# Side chains at a minibinder's interface with TnpV

The target was the TnpV protein from Ruthenibacterium.

Target sequence: MTYTTQNGVRYPDLMLEEPEAAPGKYGLLRLRYLEKSDPGQLNSLLLEGALNSHLAQIDRQVRGQVEQTLERLVQRTRLPDKQTDPLGWAGTMNSLRQQAEETAMELIYGS

Starting binder sequence: SPEEEAFNLIVKIAGLFAGAVESYEEADEYRELLHSAAKIAYEGGAISKDVLEEALSIIDERIEEATQ

Predicted structure:
């Protein structure tokens, strides 16, 4: 087992393939899906050293699609005034985000 | 090595799930998921049995820390 010292001194080892950012919540949902429904793909991603990058890629794609969809929904929705009705605004924005997330779930669970 | 990459990924993902734990029920569920992922890696040949046992120990430690 190769290891890395963390107190300001770092041994070069197999970290030439730097870990990507954390995969986020949609990446975690993808991992659960792979474990339950496609363990062969999970194993293949581990063998290739690609699991974290796959989960992070899924998370980025879902976030991008959610943001794009949310932007469209906001343009077509009359929002409460954030200054005079902040709870109404927050509730409406949460509902729109939930709708946008539902449209992106096929990226996590496949088609 | 591919074995150490697989191990490091499992440990990294364990930390992410531990950070998301909000209840004992979630802790058990996430621990089982992570154990299953490590066992899939072992059965598929990505990690040895000794590395599997170390991964399971670290997963348990991370989840236990999250419930304290």
């Amino acid at each position: 087992m190769t290891y890395t010292t963390q107190n300001g001194v770092r041994y070069p080892d197999l970290m030439l393939e730097e870990p990507e950012a954390a995969p986020g919540k949609y990446g975690l949902l993808r991992l659960r899906y792979l474990e339950k429904s496609d363990p062969g793909q999970l194993n293949s991603l581990l063998l290739e050293g690609a699991l974290n990058s796959h989960l992070a890629q899924i998370d980025r794609q879902v976030r991008g699609q959610v943001e794009q969809t949310l932007e469209r929904l906001v343009q077509r929705t009359r929002l409460p005034d954030k200054q005079t009705d902040p709870l109404g605004w927050a509730g409406t924005m949460n509902s729109l985000r939930q709708q946008a997330e539902e449209t992106a779930m096929e990226l996590i669970y496949g088609s | 090595s591919p074995e150490e990459e697989a191990f490091n990924l499992i440990v990294k993902i364990a930390g992410l799930f531990a950070g998301a734990v909000e209840s004992y029920e979630e802790a058990d569920e996430y621990r089982e998921l992570l154990h299953s992922a490590a066992k899939i890696a072992y059965e598929g040949g990505a990690i040895s049995k000794d590395v599997l046992e170390e991964a399971l120990s670290i997963i348990d430690e991370r989840i236990e820390e999250a419930t304290q």

Every structure here was predicted, and every binding outcome was inferred from those models without any measurement.

## The contact faces of the two helices

The first design carried A41K, in the binder's second helix, and came out behind the starting sequence in the prediction. A41 had only grazed target N43 and L46, and with lysine in its place the binder could not be positioned with confidence. The alanine may have occupied a space too tight for a long, charged side chain. The starting sequence remained the baseline, the best design so far and the one on which the next mutation was made.

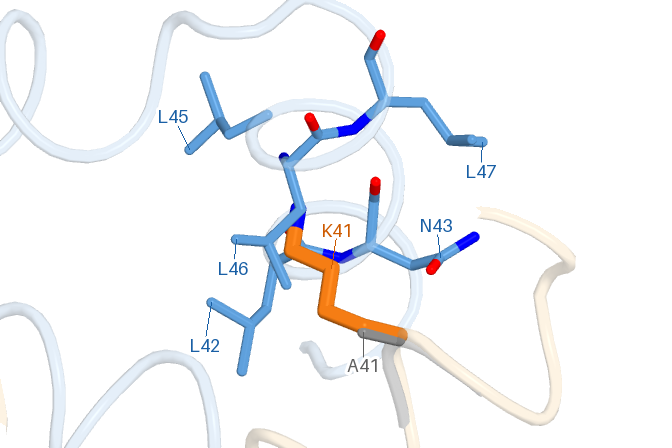
A41K is overlaid on the earlier pose near target L42, N43, L46 and L47, with the old side chain in gray, the new one in orange and target residues in blue. Throughout, dashed lines are the polar contacts of just the one model drawn; a bond that most other predictions lack is treated as absent in the text.

K12E, in the binder's first helix, gave a predicted loss and was dropped. The lysine had made glancing contact with target E20 and N52, while the glutamate variant had no reliable placement. Reversing the charge next to target E20 plausibly turned a mild attraction into repulsion, since charges can act on each other without close contact.

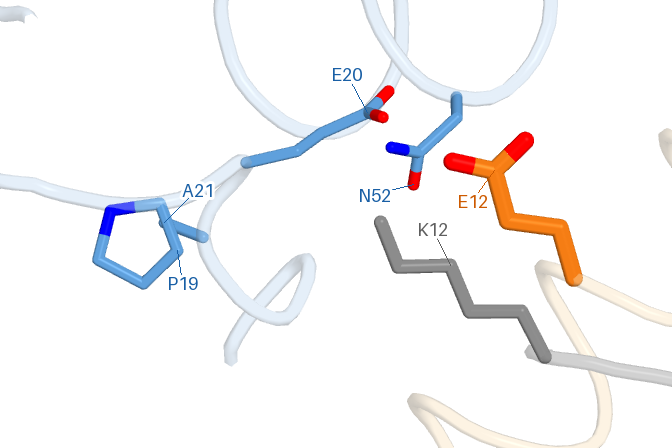
K12E is shown with target P19, E20, A21 and N52.

With G44S in helix 2, the design fell behind the baseline in the prediction. G44 had just brushed target N43, and serine left the model unsure where the binder belonged. Glycine lets a helix approach another surface very closely, so even a small side chain may have been an obstacle. The glycine stayed.

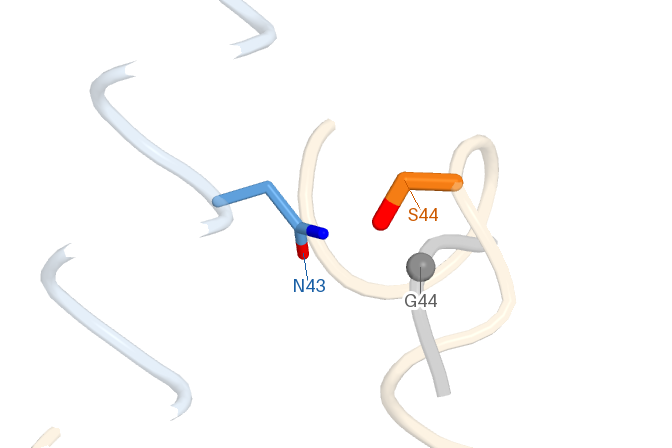
G44S is shown beside target N43.

I13K, in helix 1, produced a predicted loss. The isoleucine had rested against target L51, a pairing of hydrophobic side chains, whereas the lysine variant yielded no dependable complex. Burying a charge against leucine costs it the surrounding water and offers no polar partner in return, which is a likely reason. I13 was retained.

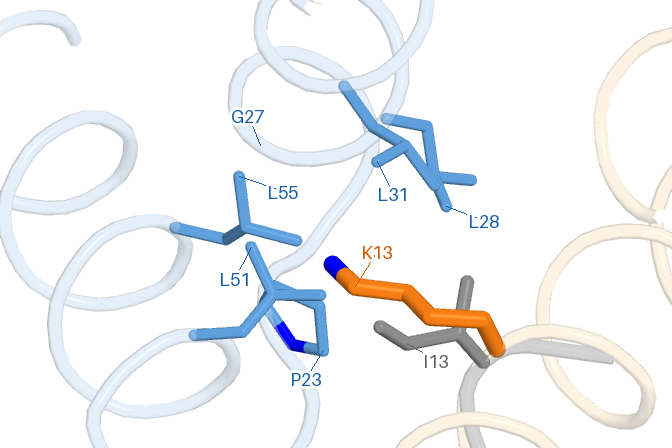
I13K is overlaid on the earlier pose among target P23, L28, L31, L51 and L55.

## The target surface from N43 to N52

E5R, near the start of helix 1, came out ahead in the prediction. The glutamate had made no consistent contact with the target. Arginine formed a hydrogen bond to the backbone of target L47 and lay against target G49, where a helix gives way to a loop. Backbone carbonyls are often exposed at the end of a helix, and arginine can donate hydrogen bonds to them while glutamate cannot, which may explain the gain.

Elsewhere, binder I13 picked up contact with target N52 and binder Y30 with target L28, while binder I40 shifted its packing from target N43 to E35. This design became the baseline.

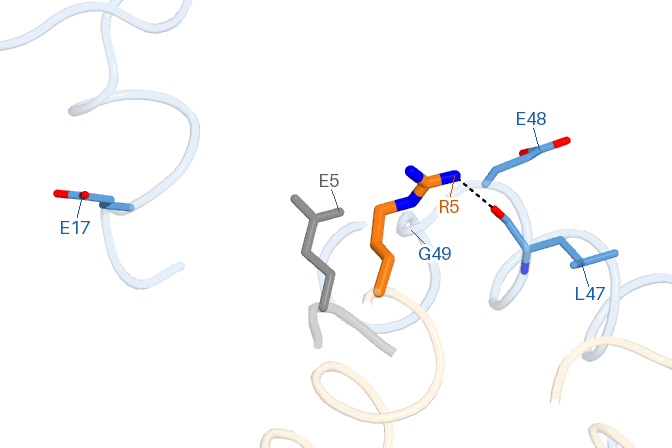
E5R is shown with target E17, L47, E48 and G49.

R5L, at the same position, registered a predicted loss. The hydrogen bond to target L47 and the contact with target G49 both disappeared, and leucine found no lasting partner. This suggests that arginine had contributed more than the removal of a negative charge, and that its reach and polar tip mattered. R5 remained.

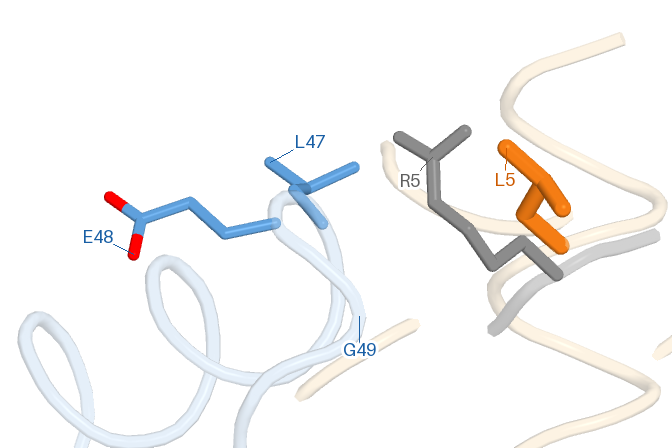
R5L is shown with target L47, E48 and G49.

G44D, in helix 2, came out far behind in the prediction and was discarded. In this baseline the backbone of G44 had hydrogen-bonded to target N43, but with aspartate no trustworthy binding arrangement emerged. Both neutral serine and charged aspartate had now lost to glycine, so lack of room was the simplest shared explanation, with charge perhaps adding to the cost.

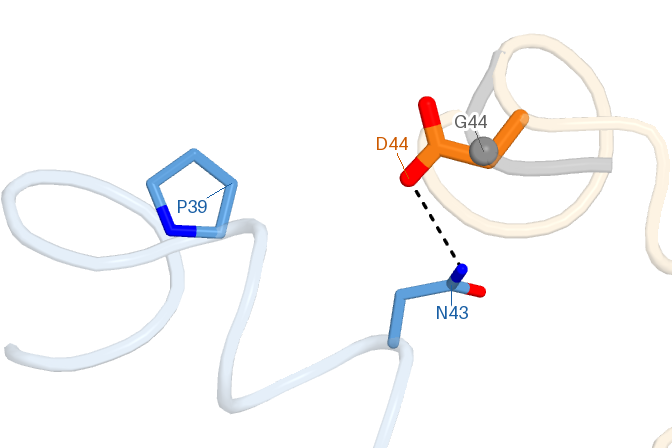
G44D is shown with target P39 and N43.

L9E, in helix 1, brought a predicted gain. Leucine had lain against target L46, G49 and L51. Glutamate kept those contacts and added hydrogen bonds to the backbone of target L51 and N52. Binder A6 and I10 also settled against target L46, although binder R5 lost its contact with target G49.

Glutamate has a short hydrocarbon stem and a carboxylate that can accept hydrogen bonds from backbone NH groups. It probably suited this site because the target presented hydrophobic side chains and available backbone side by side. The new baseline carried E5R and L9E.

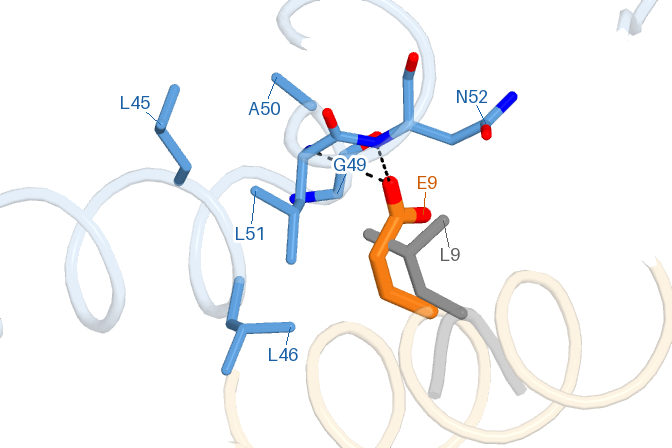
L9E is shown with target L46, G49, A50, L51 and N52.

## The hydrophobic patches and their polar borders

The design with I40W, in helix 2, finished behind the baseline in the prediction. Isoleucine had fitted against target E35, P39 and L42, with its backbone hydrogen-bonded to target N43. Tryptophan preserved the P39 and N43 interactions and bonded to the backbone of E35, but gave up the packing with E35 and L42.

On helix 1, binder R5, K12 and L16 gained contacts, while E9 lost its packing with target L46 and L51, and I10 with target L46. The large ring may have shifted the whole binder in its seat. I40 was kept.

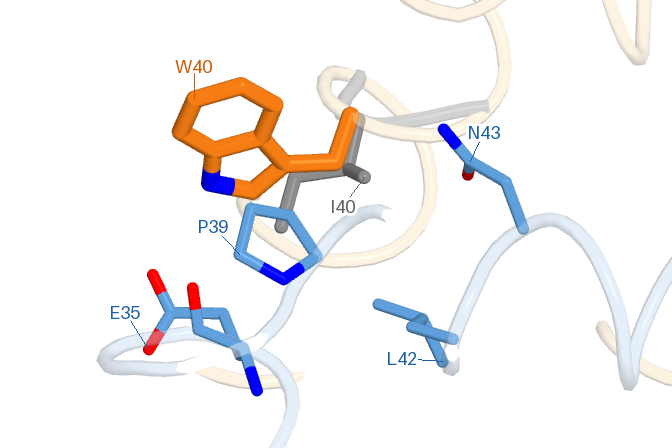
I40W is shown with target E35, P39, L42 and N43.

I13Y, in helix 1, led to a large predicted loss. Isoleucine had touched target L51 and N52. Tyrosine did too, and it also hydrogen-bonded to their backbone and reached target L55, so its own contacts did not account for the result. The cost may have fallen on its neighbours, as binder E9 no longer packed against target L46 and L51, and binder I10 lost target L46. A residue can add contacts while the design as a whole declines. Isoleucine, preferred over both lysine and tyrosine, stayed.

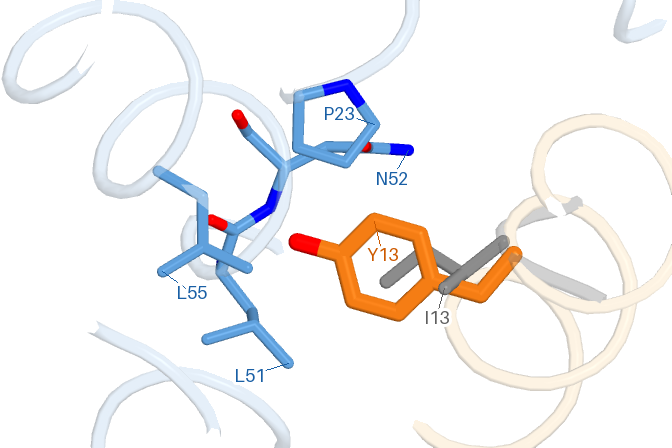
I13Y is shown with target P23, L51, N52 and L55, with the old binder overlaid on the new pose.

Y30W, in helix 2, put the design behind in the prediction. Either ring leaned on target L28. With tryptophan, however, binder F17 lost its own contact with L28, and binder L16 exchanged target A22 for E20. One reading is that the larger ring crowded a leucine that the binder's aromatic residues had been sharing. The baseline kept Y30.

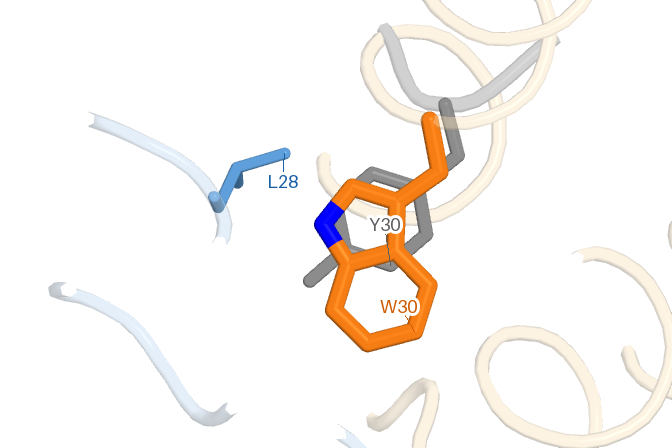
Y30W is shown beside target L28.

For A41E, in helix 2, the predicted loss was large. The alanine's backbone had formed a hydrogen bond with target N43, and the glutamate variant could not be placed reliably. Since lysine had also lost here, neither sign of charge appeared welcome. The position seemed to call for a small, uncharged residue, and A41 remained.

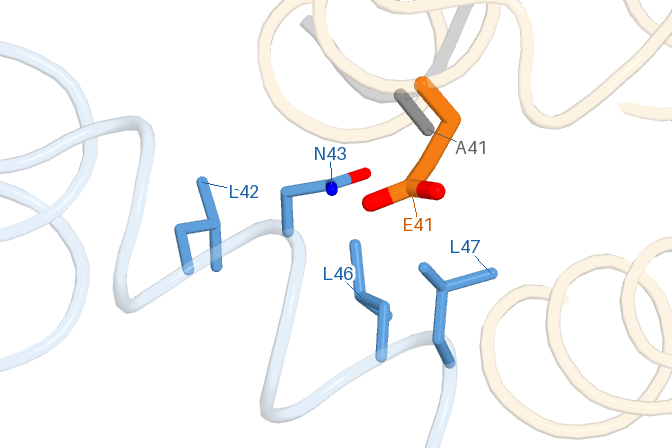
A41E is shown with target L42, N43, L46 and L47.

E9R, in helix 1, left the design far behind in the prediction. Glutamate had combined packing against target L46, G49 and L51 with hydrogen bonds to the backbone of target L51 and N52. Arginine gave no convincing model of the complex. Its side chain is longer and donates hydrogen bonds, so it probably could not stand in for an acceptor. Positions 5 and 9 both faced target backbone, yet apparently needed opposite chemistry. E9 was retained.

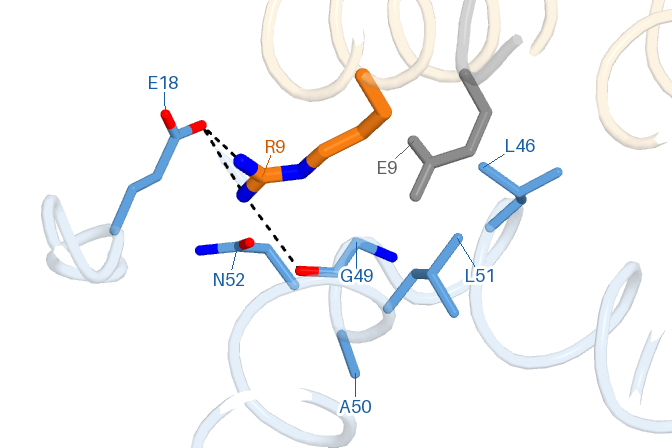
E9R is shown with target E18, L46, G49, A50, L51 and N52.

S36Y, in helix 2, came out about level with the baseline in the prediction. Serine had both touched and hydrogen-bonded to target E35. Tyrosine kept the contact without the bond, while the backbone of binder A37 gained a hydrogen bond to the same glutamate. These changes may have offset each other, and S36 stayed.

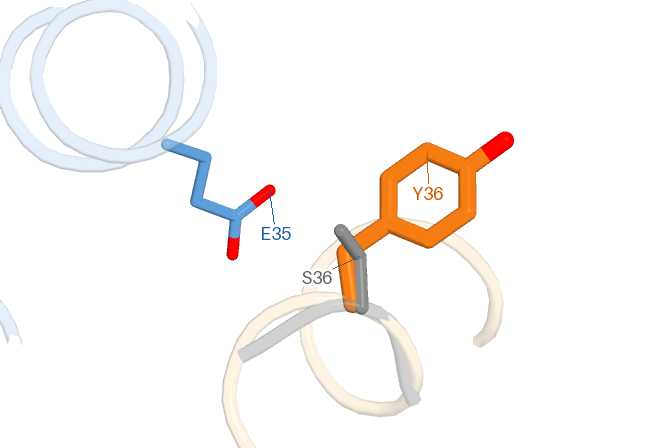
S36Y is shown beside target E35.

F17Y, in helix 1, left the prediction essentially unchanged. Phenylalanine had nestled among target P23, L28 and L31, whereas tyrosine met target A22, P23 and L28. Binder E9 also lost its packing with target L46 and L51. That same loss had accompanied I40W and I13Y, so it was unlikely to be the whole explanation for their results. Either aromatic ring seemed acceptable here, and the baseline kept F17.

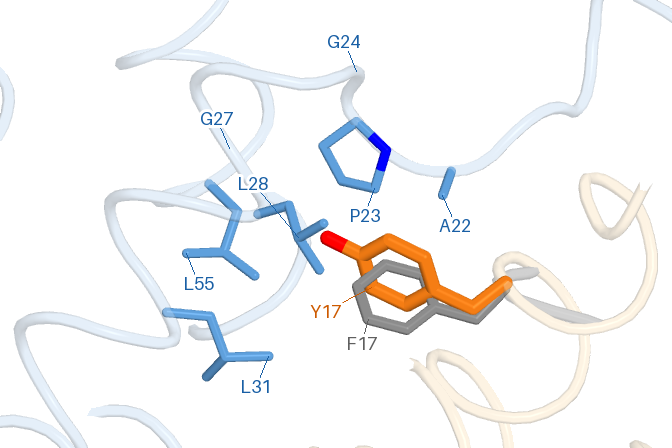
F17Y is shown with target A22, P23, L28 and L31, with the old binder overlaid on the new pose.

## The middle of helix 2

A37I came out ahead in the prediction. The alanine had scarcely reached target L42 and L46, while isoleucine made firm contact with target L31 and L42. The larger hydrophobic side chain probably filled space between these leucines that a methyl group had left open.

Farther off, binder R5 gained packing with target L47 and G49, and binder E9 added a hydrogen bond to the backbone of target A50. In exchange, binder E9, I10 and Y30 lost packing with target L51, L46 and L28, respectively. A37I joined E5R and L9E in the baseline.

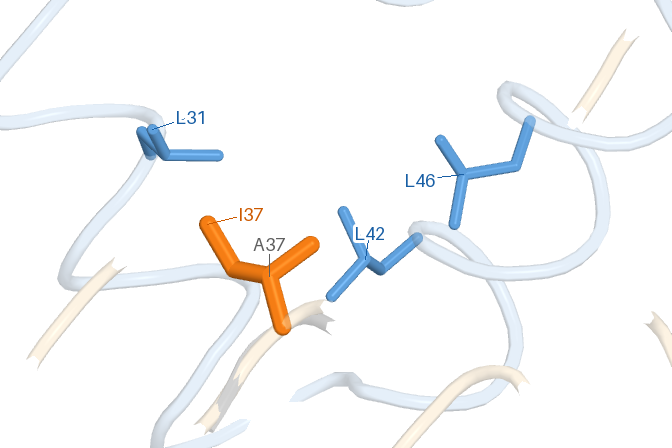
A37I is shown with target L31, L42 and L46.

I37V, at the same position, roughly tied with the baseline in the prediction. Valine reached target L31 and L42 just as isoleucine had, though binder R5 lost its packing against target L47. A branched hydrophobic side chain one carbon smaller apparently served about as well. With no gain to carry forward, I37 stayed.

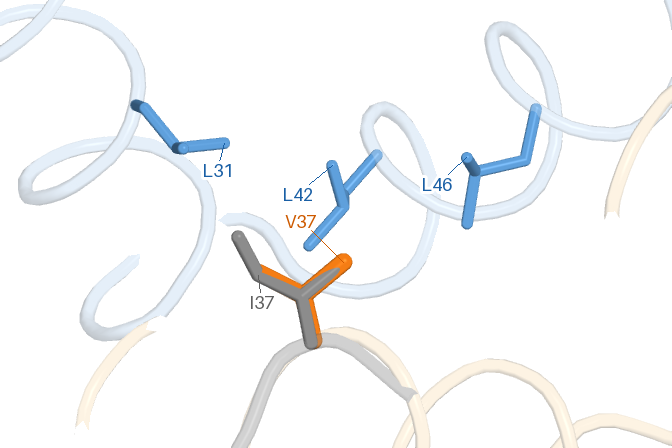
I37V is shown with target L31, L42 and L46.

## The interface as a whole

The best design of the series combined E5R, L9E and A37I. It came out far ahead of the starting sequence in the prediction, and its interface was modelled with confidence.

Final binder sequence: SPEERAFNEIVKIAGLFAGAVESYEEADEYRELLHSIAKIAYEGGAISKDVLEEALSIIDERIEEATQ

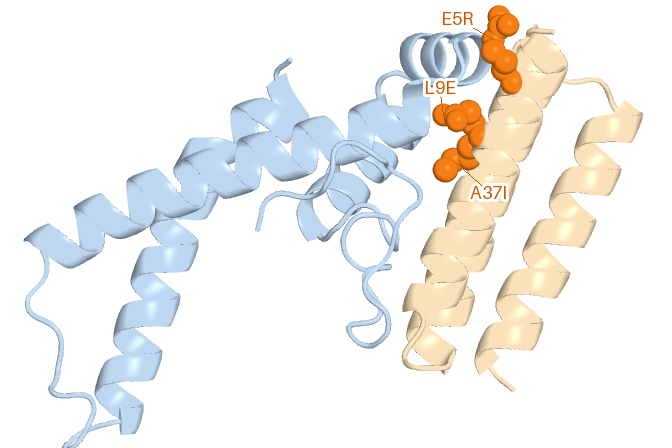
The final complex is shown with the target in pale blue, the binder in pale orange and the side chains from E5R, L9E and A37I as orange spheres.

The predictions favored a binder that paired polar side chains with the target's backbone from L47 to N52. That meant a long hydrogen-bond donor, arginine, at binder position 5 and an acceptor, glutamate, at position 9. Nearby, lysine was preferred over glutamate at position 12.

They also favored hydrophobic side chains of fitting size against the target's leucines. On the binder, these were I13 against target L51, phenylalanine or tyrosine at 17 against target P23 and L28, isoleucine or valine at 37 between target L31 and L42, and I40 against target P39 and L42. Binder A6, L16, L33 and A46 also lined the modelled interface but were never varied, and position 36 accepted serine or tyrosine.

The changes to avoid, according to the predictions, were bulkier aromatic residues at binder positions 13, 30 and 40, leucine at 5, and a positive charge at 9 or 13. Where helix 2 passed close to target N43, every larger replacement tried came out behind, and the predictions favored alanine at 41 and glycine at 44.